# Side-chain substitutions in a nanobody designed against a bacterial SET domain

The target is a SET domain from Actinomycetota, possibly one part of a larger protein. Its site consists mostly of loops, with some helix and a little strand, and mixes charged, polar and hydrophobic side chains.

Target sequence: MQVGWLTPQAEVRNAGLKGQGVYALARILAGQTVAAFGGHIVTADQLHELPGWQLERSLQVDHQLFLTTTELEDPADFINHSCQANCGFLGSNMLRSMKDIEIGEELSFDYAMSDSAPYDEFECHCGSPICRGQVQADAWKGPELQQQYAGYFSAYLQHQIDDETRHAH

Starting nanobody (VHH): QVQLVESGGGLVQAGGSLRLSCAASGSTFGTFTMGWYRQAPGKQRELVAAIKKKSRIKYADSVKGRFTLSRDNAKNTVYLQMNSLKPEDTAVYYCNVDTRDEYWGQGTQVTVSS

Here is the predicted structure of the unmutated complex.
Amino acid sequence: MQVGWLTPQAEVRNAGLKGQGVYALARILAGQTVAAFGGHIVTADQLHELPGWQLERSLQVDHQLFLTTTELEDPADFINHSCQANCGFLGSNMLRSMKDIEIGEELSFDYAMSDSAPYDEFECHCGSPICRGQVQADAWKGPELQQQYAGYFSAYLQHQIDDETRHAH
Amino acid sequence: QVQLVESGGGLVQAGGSLRLSCAASGSTFGTFTMGWYRQAPGKQRELVAAIKKKSRIKYADSVKGRFTLSRDNAKNTVYLQMNSLKPEDTAVYYCNVDTRDEYWGQGTQVTVSS
Repeated sequence: MQVGWLTPQAEVRNAGLKGQGVYALARILAGQTVAAFGGHIVTADQLHELPGWQLERSLQVDHQLFLTTTELEDPADFINHSCQANCGFLGSNMLRSMKDIEIGEELSFDYAMSDSAPYDEFECHCGSPICRGQVQADAWKGPELQQQYAGYFSAYLQHQIDDETRHAH
Repeated sequence: QVQLVESGGGLVQAGGSLRLSCAASGSTFGTFTMGWYRQAPGKQRELVAAIKKKSRIKYADSVKGRFTLSRDNAKNTVYLQMNSLKPEDTAVYYCNVDTRDEYWGQGTQVTVSS
């Protein structure tokens, strides 16, 4: 079974019930691979049967397929959502820095880069000045997000964006 | 182990407000959800509101816009501010922490009279 990976330039910080996150220990230059998600593939039907803590550790990798883990301490799973993310996807299960990340800065990705199924909708309190407030399964369709995250969507979702752009013309 | 102490329930007239508190103590690991469930007589326990990880909040449709979940990180406490209360909100409210092992409070009664 493939365990996830986190760059040694970052660490999980666990504040217990105050929350958890991943923070840079050194300056991370733009374009570096910072994390890889581990686990195994489940279908959408299987996803709905998972216990809640495991559902929260699931990553959509295709329209009906999800990567999920049984490891409580898989470090990639602690990377939080931000509506102003500093990491984006490389392929379907890896993250790379989108910009230079300074020492002490929190690593984040935007769930809109990979999510298209309605299982992961929420009210967001990330604190970003561009926070969307409500994060919906169709967020990836927004032209502003497509521009903001150009080149950083998960591979399957970028393919769908490209298909819809071609179809509109 | 996680220990949960709930407070803030009671009797209130329709249209009124209550604020529930749940203080958590002990150690946790992994990703967890903290929030509130409720159970009315003859009904199954249902989610009311939960904070997931650091900044994601999910509400039941029946309470959106009326209830607000917040967290005081310094006190390891979540609050449920319940406004515009309706008789249908009458239930025992339970604090929950889910880290792989589920932890539950003892429950606090909320009664909304018409």

All structures here are modeled, and the effects on binding are estimates that no experiment has tested. Numbering runs sequentially along each chain, without an antibody numbering scheme.

At the start, the binder's CDR2 loop forms salt bridges with target Glu56, Glu106 and Asp120, and backbone hydrogen bonds with target Glu123 and His125. The framework rests against target Leu17 and Lys18, while CDR3 reaches target Trp53. Each candidate makes substitutions in the best design so far and is compared with it.

## Candidate 1: Lys53 to Leu

Carrying Lys53 to Leu, the binder is predicted to bind far worse than the starting design. This CDR2 lysine hydrogen-bonds to the backbone of target Asp77, which a leucine side chain cannot do. That loss may matter, but the modeled placement is too uncertain to describe new contacts. The starting design stays.

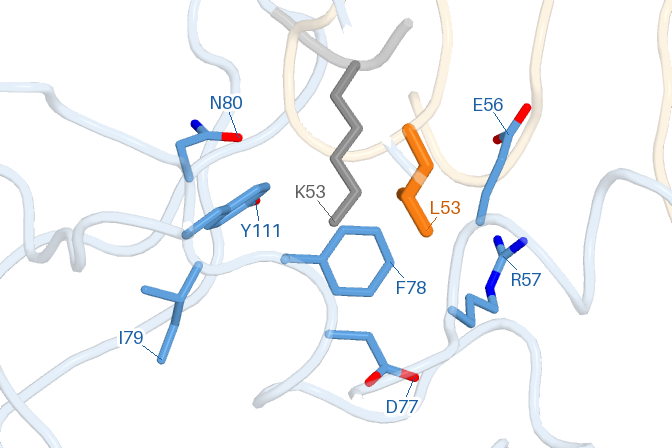
Binder Lys53 to Leu, with the old side chain in gray, the new one in orange, and target residues including Asp77, Phe78 and Asn80 in blue. The close-ups each come from a single predicted structure, whose polar contacts are dashed; a bond that most other predictions lack is treated as absent in the text.

## Candidate 2: Ile57 to Tyr

Ile57 to Tyr seems, in the model, to help binding. Either residue at this CDR2 position pairs its backbone with that of target Glu123 and lies against target His125. The broad aromatic ring may suit the histidine better. Elsewhere, binder Lys54 gains contact with target Gly19 and binder Arg56 hydrogen-bonds to target Tyr111, while binder Tyr59 leaves target Glu123. Tyr57 is carried forward.

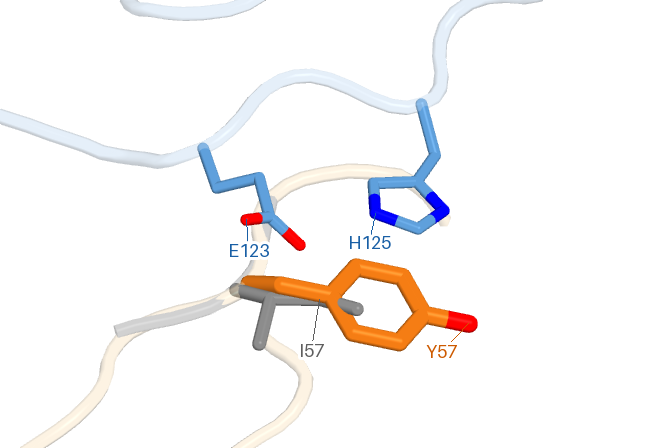
Binder Ile57 to Tyr beside target Glu123 and His125.

## Candidate 3: Thr31 to Ile, Lys54 to Arg, Asp98 to Glu

The bottom line on Thr31 to Ile, Lys54 to Arg and Asp98 to Glu is poorer predicted binding. In CDR1, Thr31 only grazes target Leu17 and Gln20, whereas Ile31 packs against the leucine and hydrogen-bonds to the glutamine through its own backbone. Binder Arg54 keeps the lysine's links to target Tyr23 and Glu106 and adds a hydrogen bond to the target Gln20 backbone. CDR3 position 98 remains at the fringe. These contacts do not explain the decline, and the set is dropped.

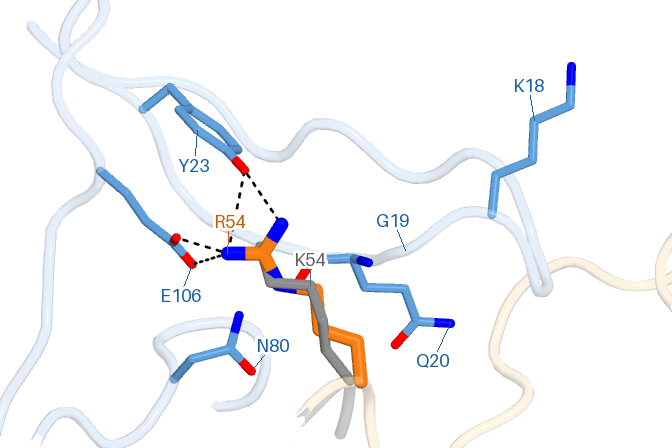
Binder Lys54 to Arg among target Gly19, Gln20, Tyr23 and Glu106.

## Candidate 4: Lys53 to Leu

Lys53 to Leu, now alongside binder Tyr57, is expected to weaken the complex greatly. Here the lysine hydrogen-bonds to the backbones of target Glu56 and Asp77. With leucine there is again no reliable placement, so blaming those lost bonds remains an inference. The best design so far is unchanged.

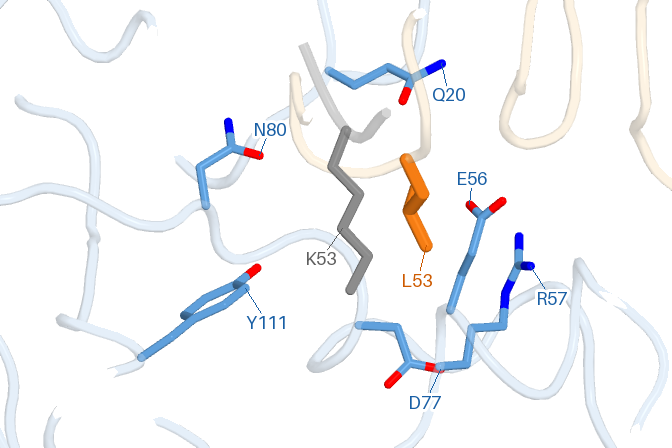
Binder Lys53 to Leu near target Glu56, Asp77 and Asn80.

## Candidate 5: Phe29 to Tyr, Thr31 to Ile, Lys53 to Leu

Under Phe29 to Tyr, Thr31 to Ile and Lys53 to Leu, computed affinity goes up sharply. In CDR1, Tyr29 keeps the phenylalanine's contact with target Asn14 and extends to Ala15, while Ile31 again engages target Leu17 and Gln20. Binder Leu53 trades the lysine's hydrogen bonds for packing against target Phe78 and Asn80, the aromatic ring being a natural partner for a hydrophobic side chain.

Neighbors respond too. Binder Thr28 and Gly30 form backbone-to-backbone hydrogen bonds with target Gly16 and Asn14, respectively, and binder Lys52 gains a salt bridge to target Asp120. Since Leu53 fares badly alone, its effect depends on context: perhaps a better-seated CDR1 makes the lysine's bonds dispensable. No single substitution can take the credit, and all three are carried forward.

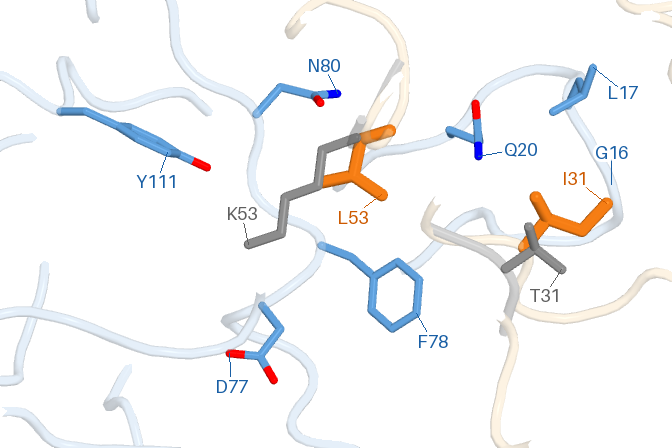
Binder Lys53 to Leu and Thr31 to Ile with target Leu17, Gln20, Phe78 and Asn80.

## Candidate 6: Lys54 to Arg, Asp98 to Glu, Thr99 to Ile

With Lys54 to Arg, Asp98 to Glu and Thr99 to Ile, predicted binding suffers badly. Binder Arg54 abandons target Tyr23 and Glu106 for the region around Asp77, Ile79 and Tyr111. The binder shifts, and CDR1 loses its backbone pairing. In CDR3, Asp98's salt bridge with target Arg57 gives way to a glutamate near target Glu56, where like charges would repel. Binder position 99 makes little contact either way. The causes cannot be separated here, and none of the substitutions is kept.

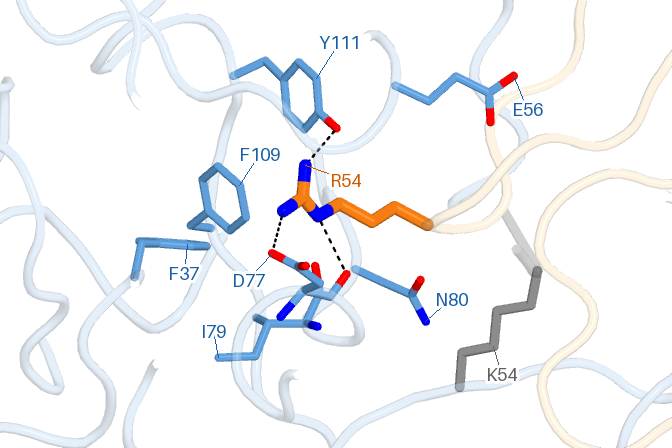
Binder Lys54 to Arg near target Asp77, Ile79 and Tyr111, with the old binder overlaid on the new pose.

## Candidate 7: Phe32 to Ala

Carrying Phe32 to Ala, the binder is expected to bind far worse than the best design so far. This CDR1 ring nestles against target Glu56, Arg57, Asp77 and Phe78, a reminder that even charged residues offer carbon surfaces for packing. Alanine's methyl group scarcely reaches the target, and the CDR1 backbone pairing also goes. The ring probably both fills space and steadies the loop. Phe32 stays.

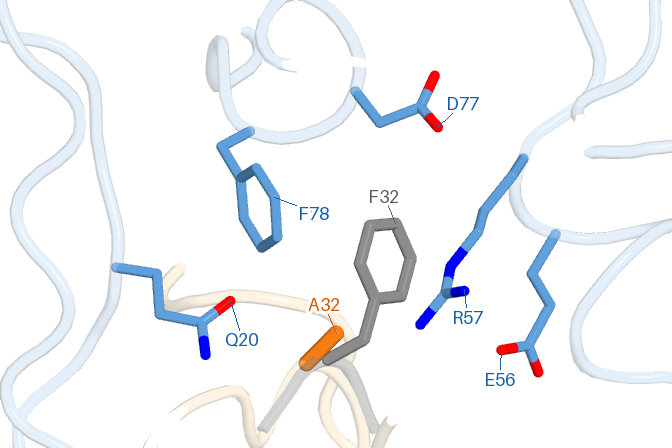
Binder Phe32 to Ala with target Glu56, Arg57, Asp77 and Phe78.

## Candidate 8: Lys54 to Arg

Lys54 to Arg alone seems to hurt modeled binding severely. The lysine hydrogen-bonds to target Tyr23 and forms a salt bridge with target Glu106. Arginine instead bonds to target Asp77 and Tyr111, while the binder shifts and CDR1 comes unpaired from target Asn14 and Gly16. The charge is conserved, so lysine's compact tip probably fits better than arginine's broad, flat one. Lys54 stays.

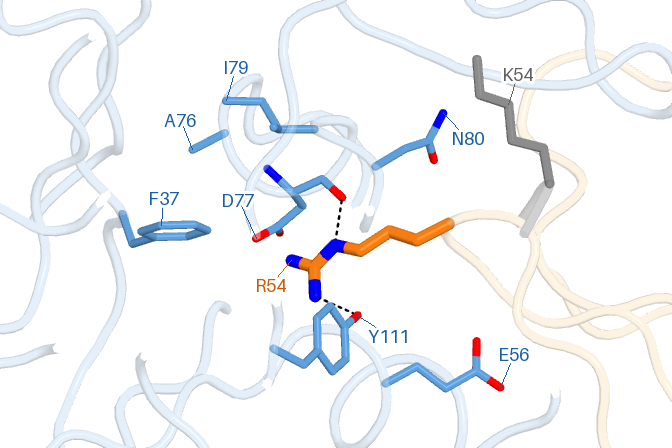
Binder Lys54 to Arg near target Asp77, Asn80 and Tyr111, with the old binder superimposed on the new pose.

## Candidate 9: Thr28 to Ile

The verdict on Thr28 to Ile is that predicted binding is essentially unaffected. Both CDR1 residues make the backbone hydrogen bond to target Gly16, and isoleucine adds some packing there. The useful contact appears to belong to the main chain, which either residue supplies. Thr28 is retained.

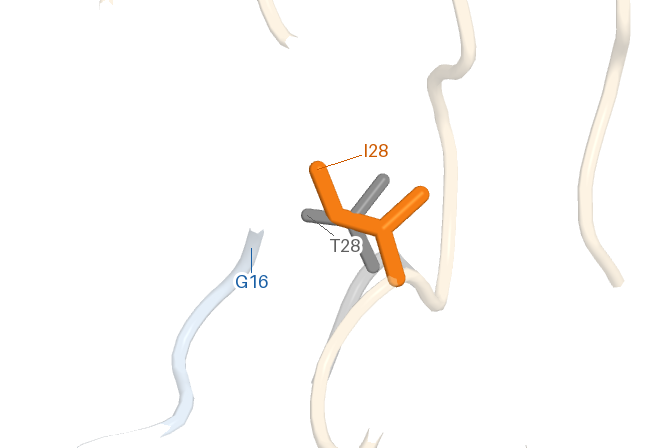
Binder Thr28 to Ile beside target Gly16.

## Candidate 10: Lys54 to Tyr

Lys54 to Tyr is expected to leave the complex much weaker. Tyrosine still touches target Asn80 and can hydrogen-bond to target Glu106, but the salt bridge and the bond to target Tyr23 disappear. Binder Arg56 also loses its salt bridge to target Asp120, although binder Lys58 picks up that partner. Taken with the arginine results, this suggests that position 54 needs both lysine's charge and its shape. The substitution is dropped.

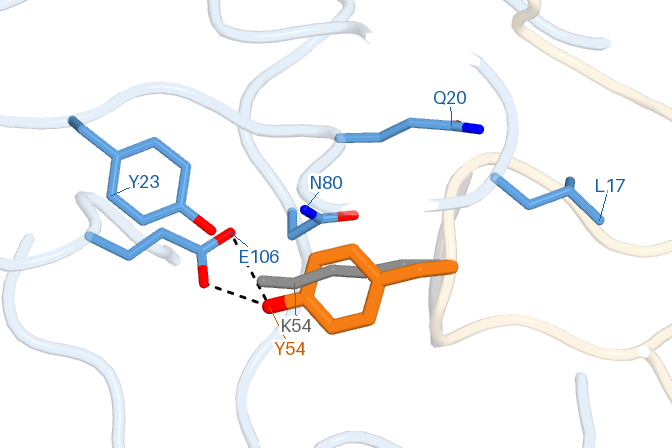
Binder Lys54 to Tyr with target Tyr23, Asn80 and Glu106.

## Candidate 11: Ser55 to Asn

Under Ser55 to Asn, computed affinity goes down steeply. The small CDR2 serine pairs its backbone with that of target His125. Asparagine loses this bond and lies against target Leu17 and Lys18, and the CDR1 backbone pairing breaks as well. The larger side chain may not fit where serine sits. Ser55 stays.

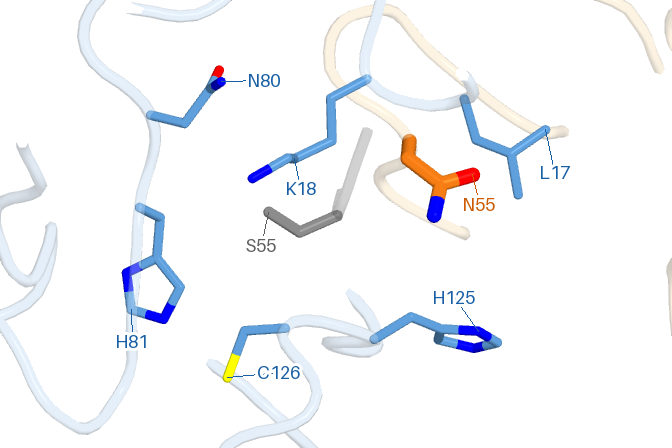
Binder Ser55 to Asn among target Leu17, Lys18 and His125.

## Candidate 12: Tyr29 to Arg, Tyr57 to Arg, Arg100 to Gln

With Tyr29 to Arg, Tyr57 to Arg and Arg100 to Gln, modeled binding suffers heavily. Binder Arg29 leaves target Asn14 and Ala15 for a salt bridge with target Glu73. In CDR3, neutral Gln100 gives up that same partner and rests on target Trp53. The binder's new Arg57 preserves the tyrosine's contacts. CDR1 loses its backbone pairing, a plausible cause, though no one substitution can be blamed. The set is discarded.

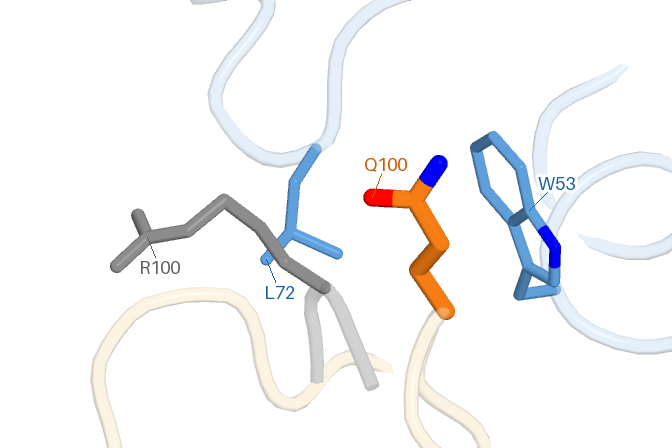
Binder Arg100 to Gln near target Trp53 and Leu72, with the old binder overlaid on the new pose.

## Candidate 13: Met34 to Ala

Carrying Met34 to Ala, the binder is predicted to bind worse than the best design so far. The long, nonpolar CDR1 methionine reaches target Leu17, which alanine only brushes. Binder Ala24 gains contact with that leucine, but the backbone bonds to target Asn14 and Gly16 are lost. Methionine probably helps seat this target loop against CDR1, and it stays.

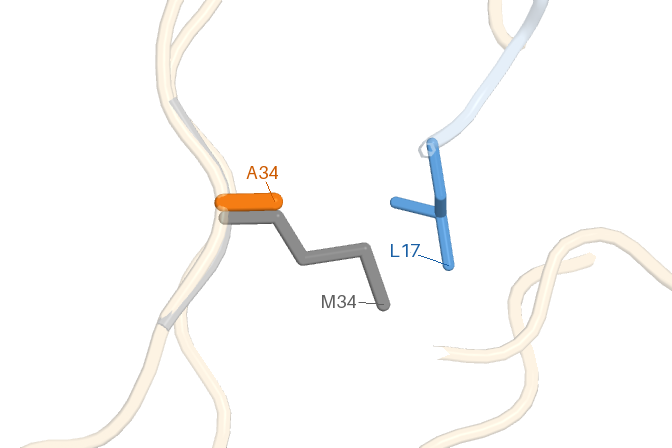
Binder Met34 to Ala beside target Leu17.

## Candidate 14: Thr28 to Ile, Lys54 to Arg, Asp98 to Glu

The net result of Thr28 to Ile, Lys54 to Arg and Asp98 to Glu is far poorer predicted binding. This time binder Ile28 lacks the backbone bond to target Gly16. Binder Arg54 again turns toward target Asp77 and Tyr111, and binder Glu98 leaves target Trp53 and Arg57 to sit near the like-charged Glu56. Arg54 alone causes a large decline, so it could account for this one without help from the others. Nothing is carried forward.

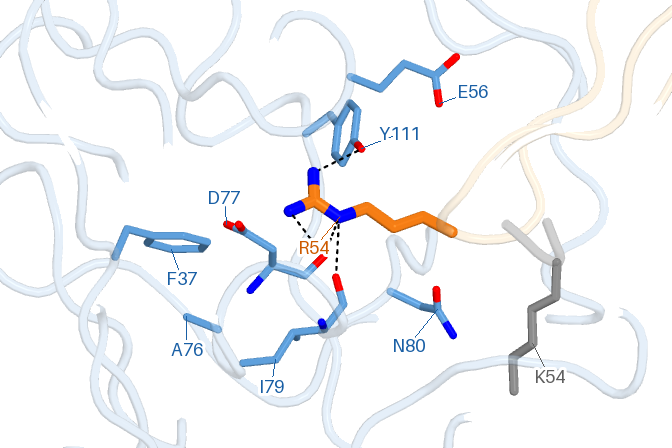
Binder Lys54 to Arg with target Asp77, Ile79, Asn80 and Tyr111, the old binder superimposed on the new pose.

## Candidate 15: Thr28 to Ile, Phe32 to Ala, Asp98 to Glu

Thr28 to Ile, Phe32 to Ala and Asp98 to Glu are together expected to weaken the complex greatly. Binder Ile28 loses the bond to target Gly16, and binder Ala32 forfeits the ring's packing. Binder Glu98 still touches target Trp53 but lacks the salt bridge to target Arg57. Removing the ring is very costly by itself, and the other substitutions do not rescue it. The set is dropped.

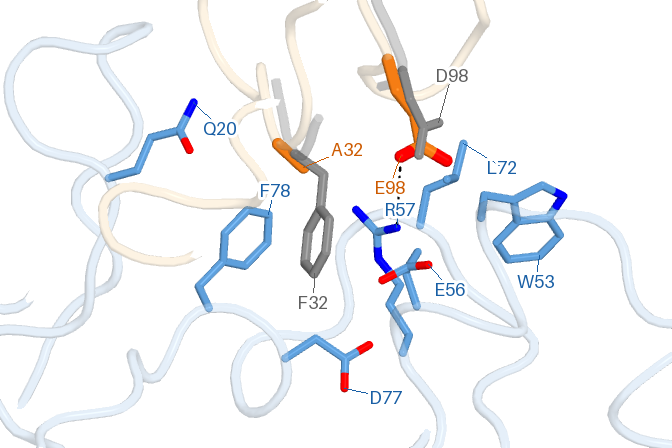
Binder Phe32 to Ala and Asp98 to Glu with target Trp53, Glu56, Arg57 and Phe78.

## The resulting design

The best design overall is candidate 5, predicted to bind far better than the start. It carries Phe29 to Tyr, Thr31 to Ile, Lys53 to Leu and Ile57 to Tyr.

Final sequence: QVQLVESGGGLVQAGGSLRLSCAASGSTYGIFTMGWYRQAPGKQRELVAAIKLKSRYKYADSVKGRFTLSRDNAKNTVYLQMNSLKPEDTAVYYCNVDTRDEYWGQGTQVTVSS

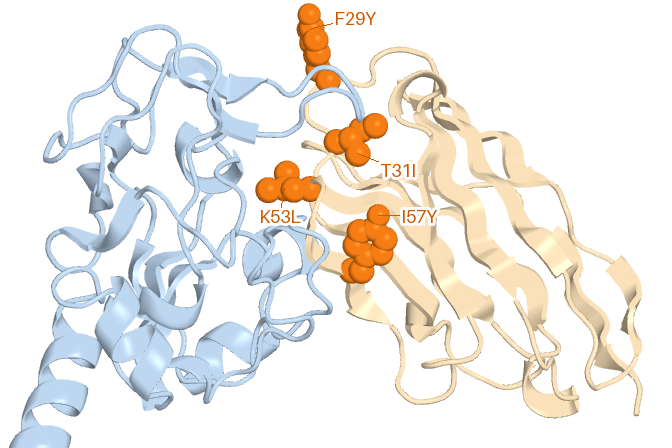
The whole final complex, with the target in pale blue, the binder in pale orange and the substituted side chains as orange spheres.

## What this target wants from a binder

The predictions favor a CDR1 whose backbone pairs with target Asn14 and Gly16, with hydrophobic Ile31 and Met34 against target Leu17 and the bulky Phe32 ring against target Phe78 and its neighbors. Binder Tyr29, Ile31 and Leu53 are favored as a group.

In CDR2, they favor lysine at 54 for target Tyr23 and Glu106, a small serine at 55, and tyrosine at 57 against target His125. Complementary charges complete the modeled interface: binder Lys52 and Arg56 meet target Asp120, binder Asp98 meets target Arg57, and binder Arg100 meets target Glu73, though none of these is tested in isolation.

The predictions argue against alanine at binder positions 32 or 34, arginine or tyrosine at 54, asparagine at 55, and leucine at 53 without the accompanying CDR1 changes. Glutamate at 98 is suspect, but appears only in combinations. Added contacts do not guarantee better predicted binding, especially when they come at the expense of the backbone pairing.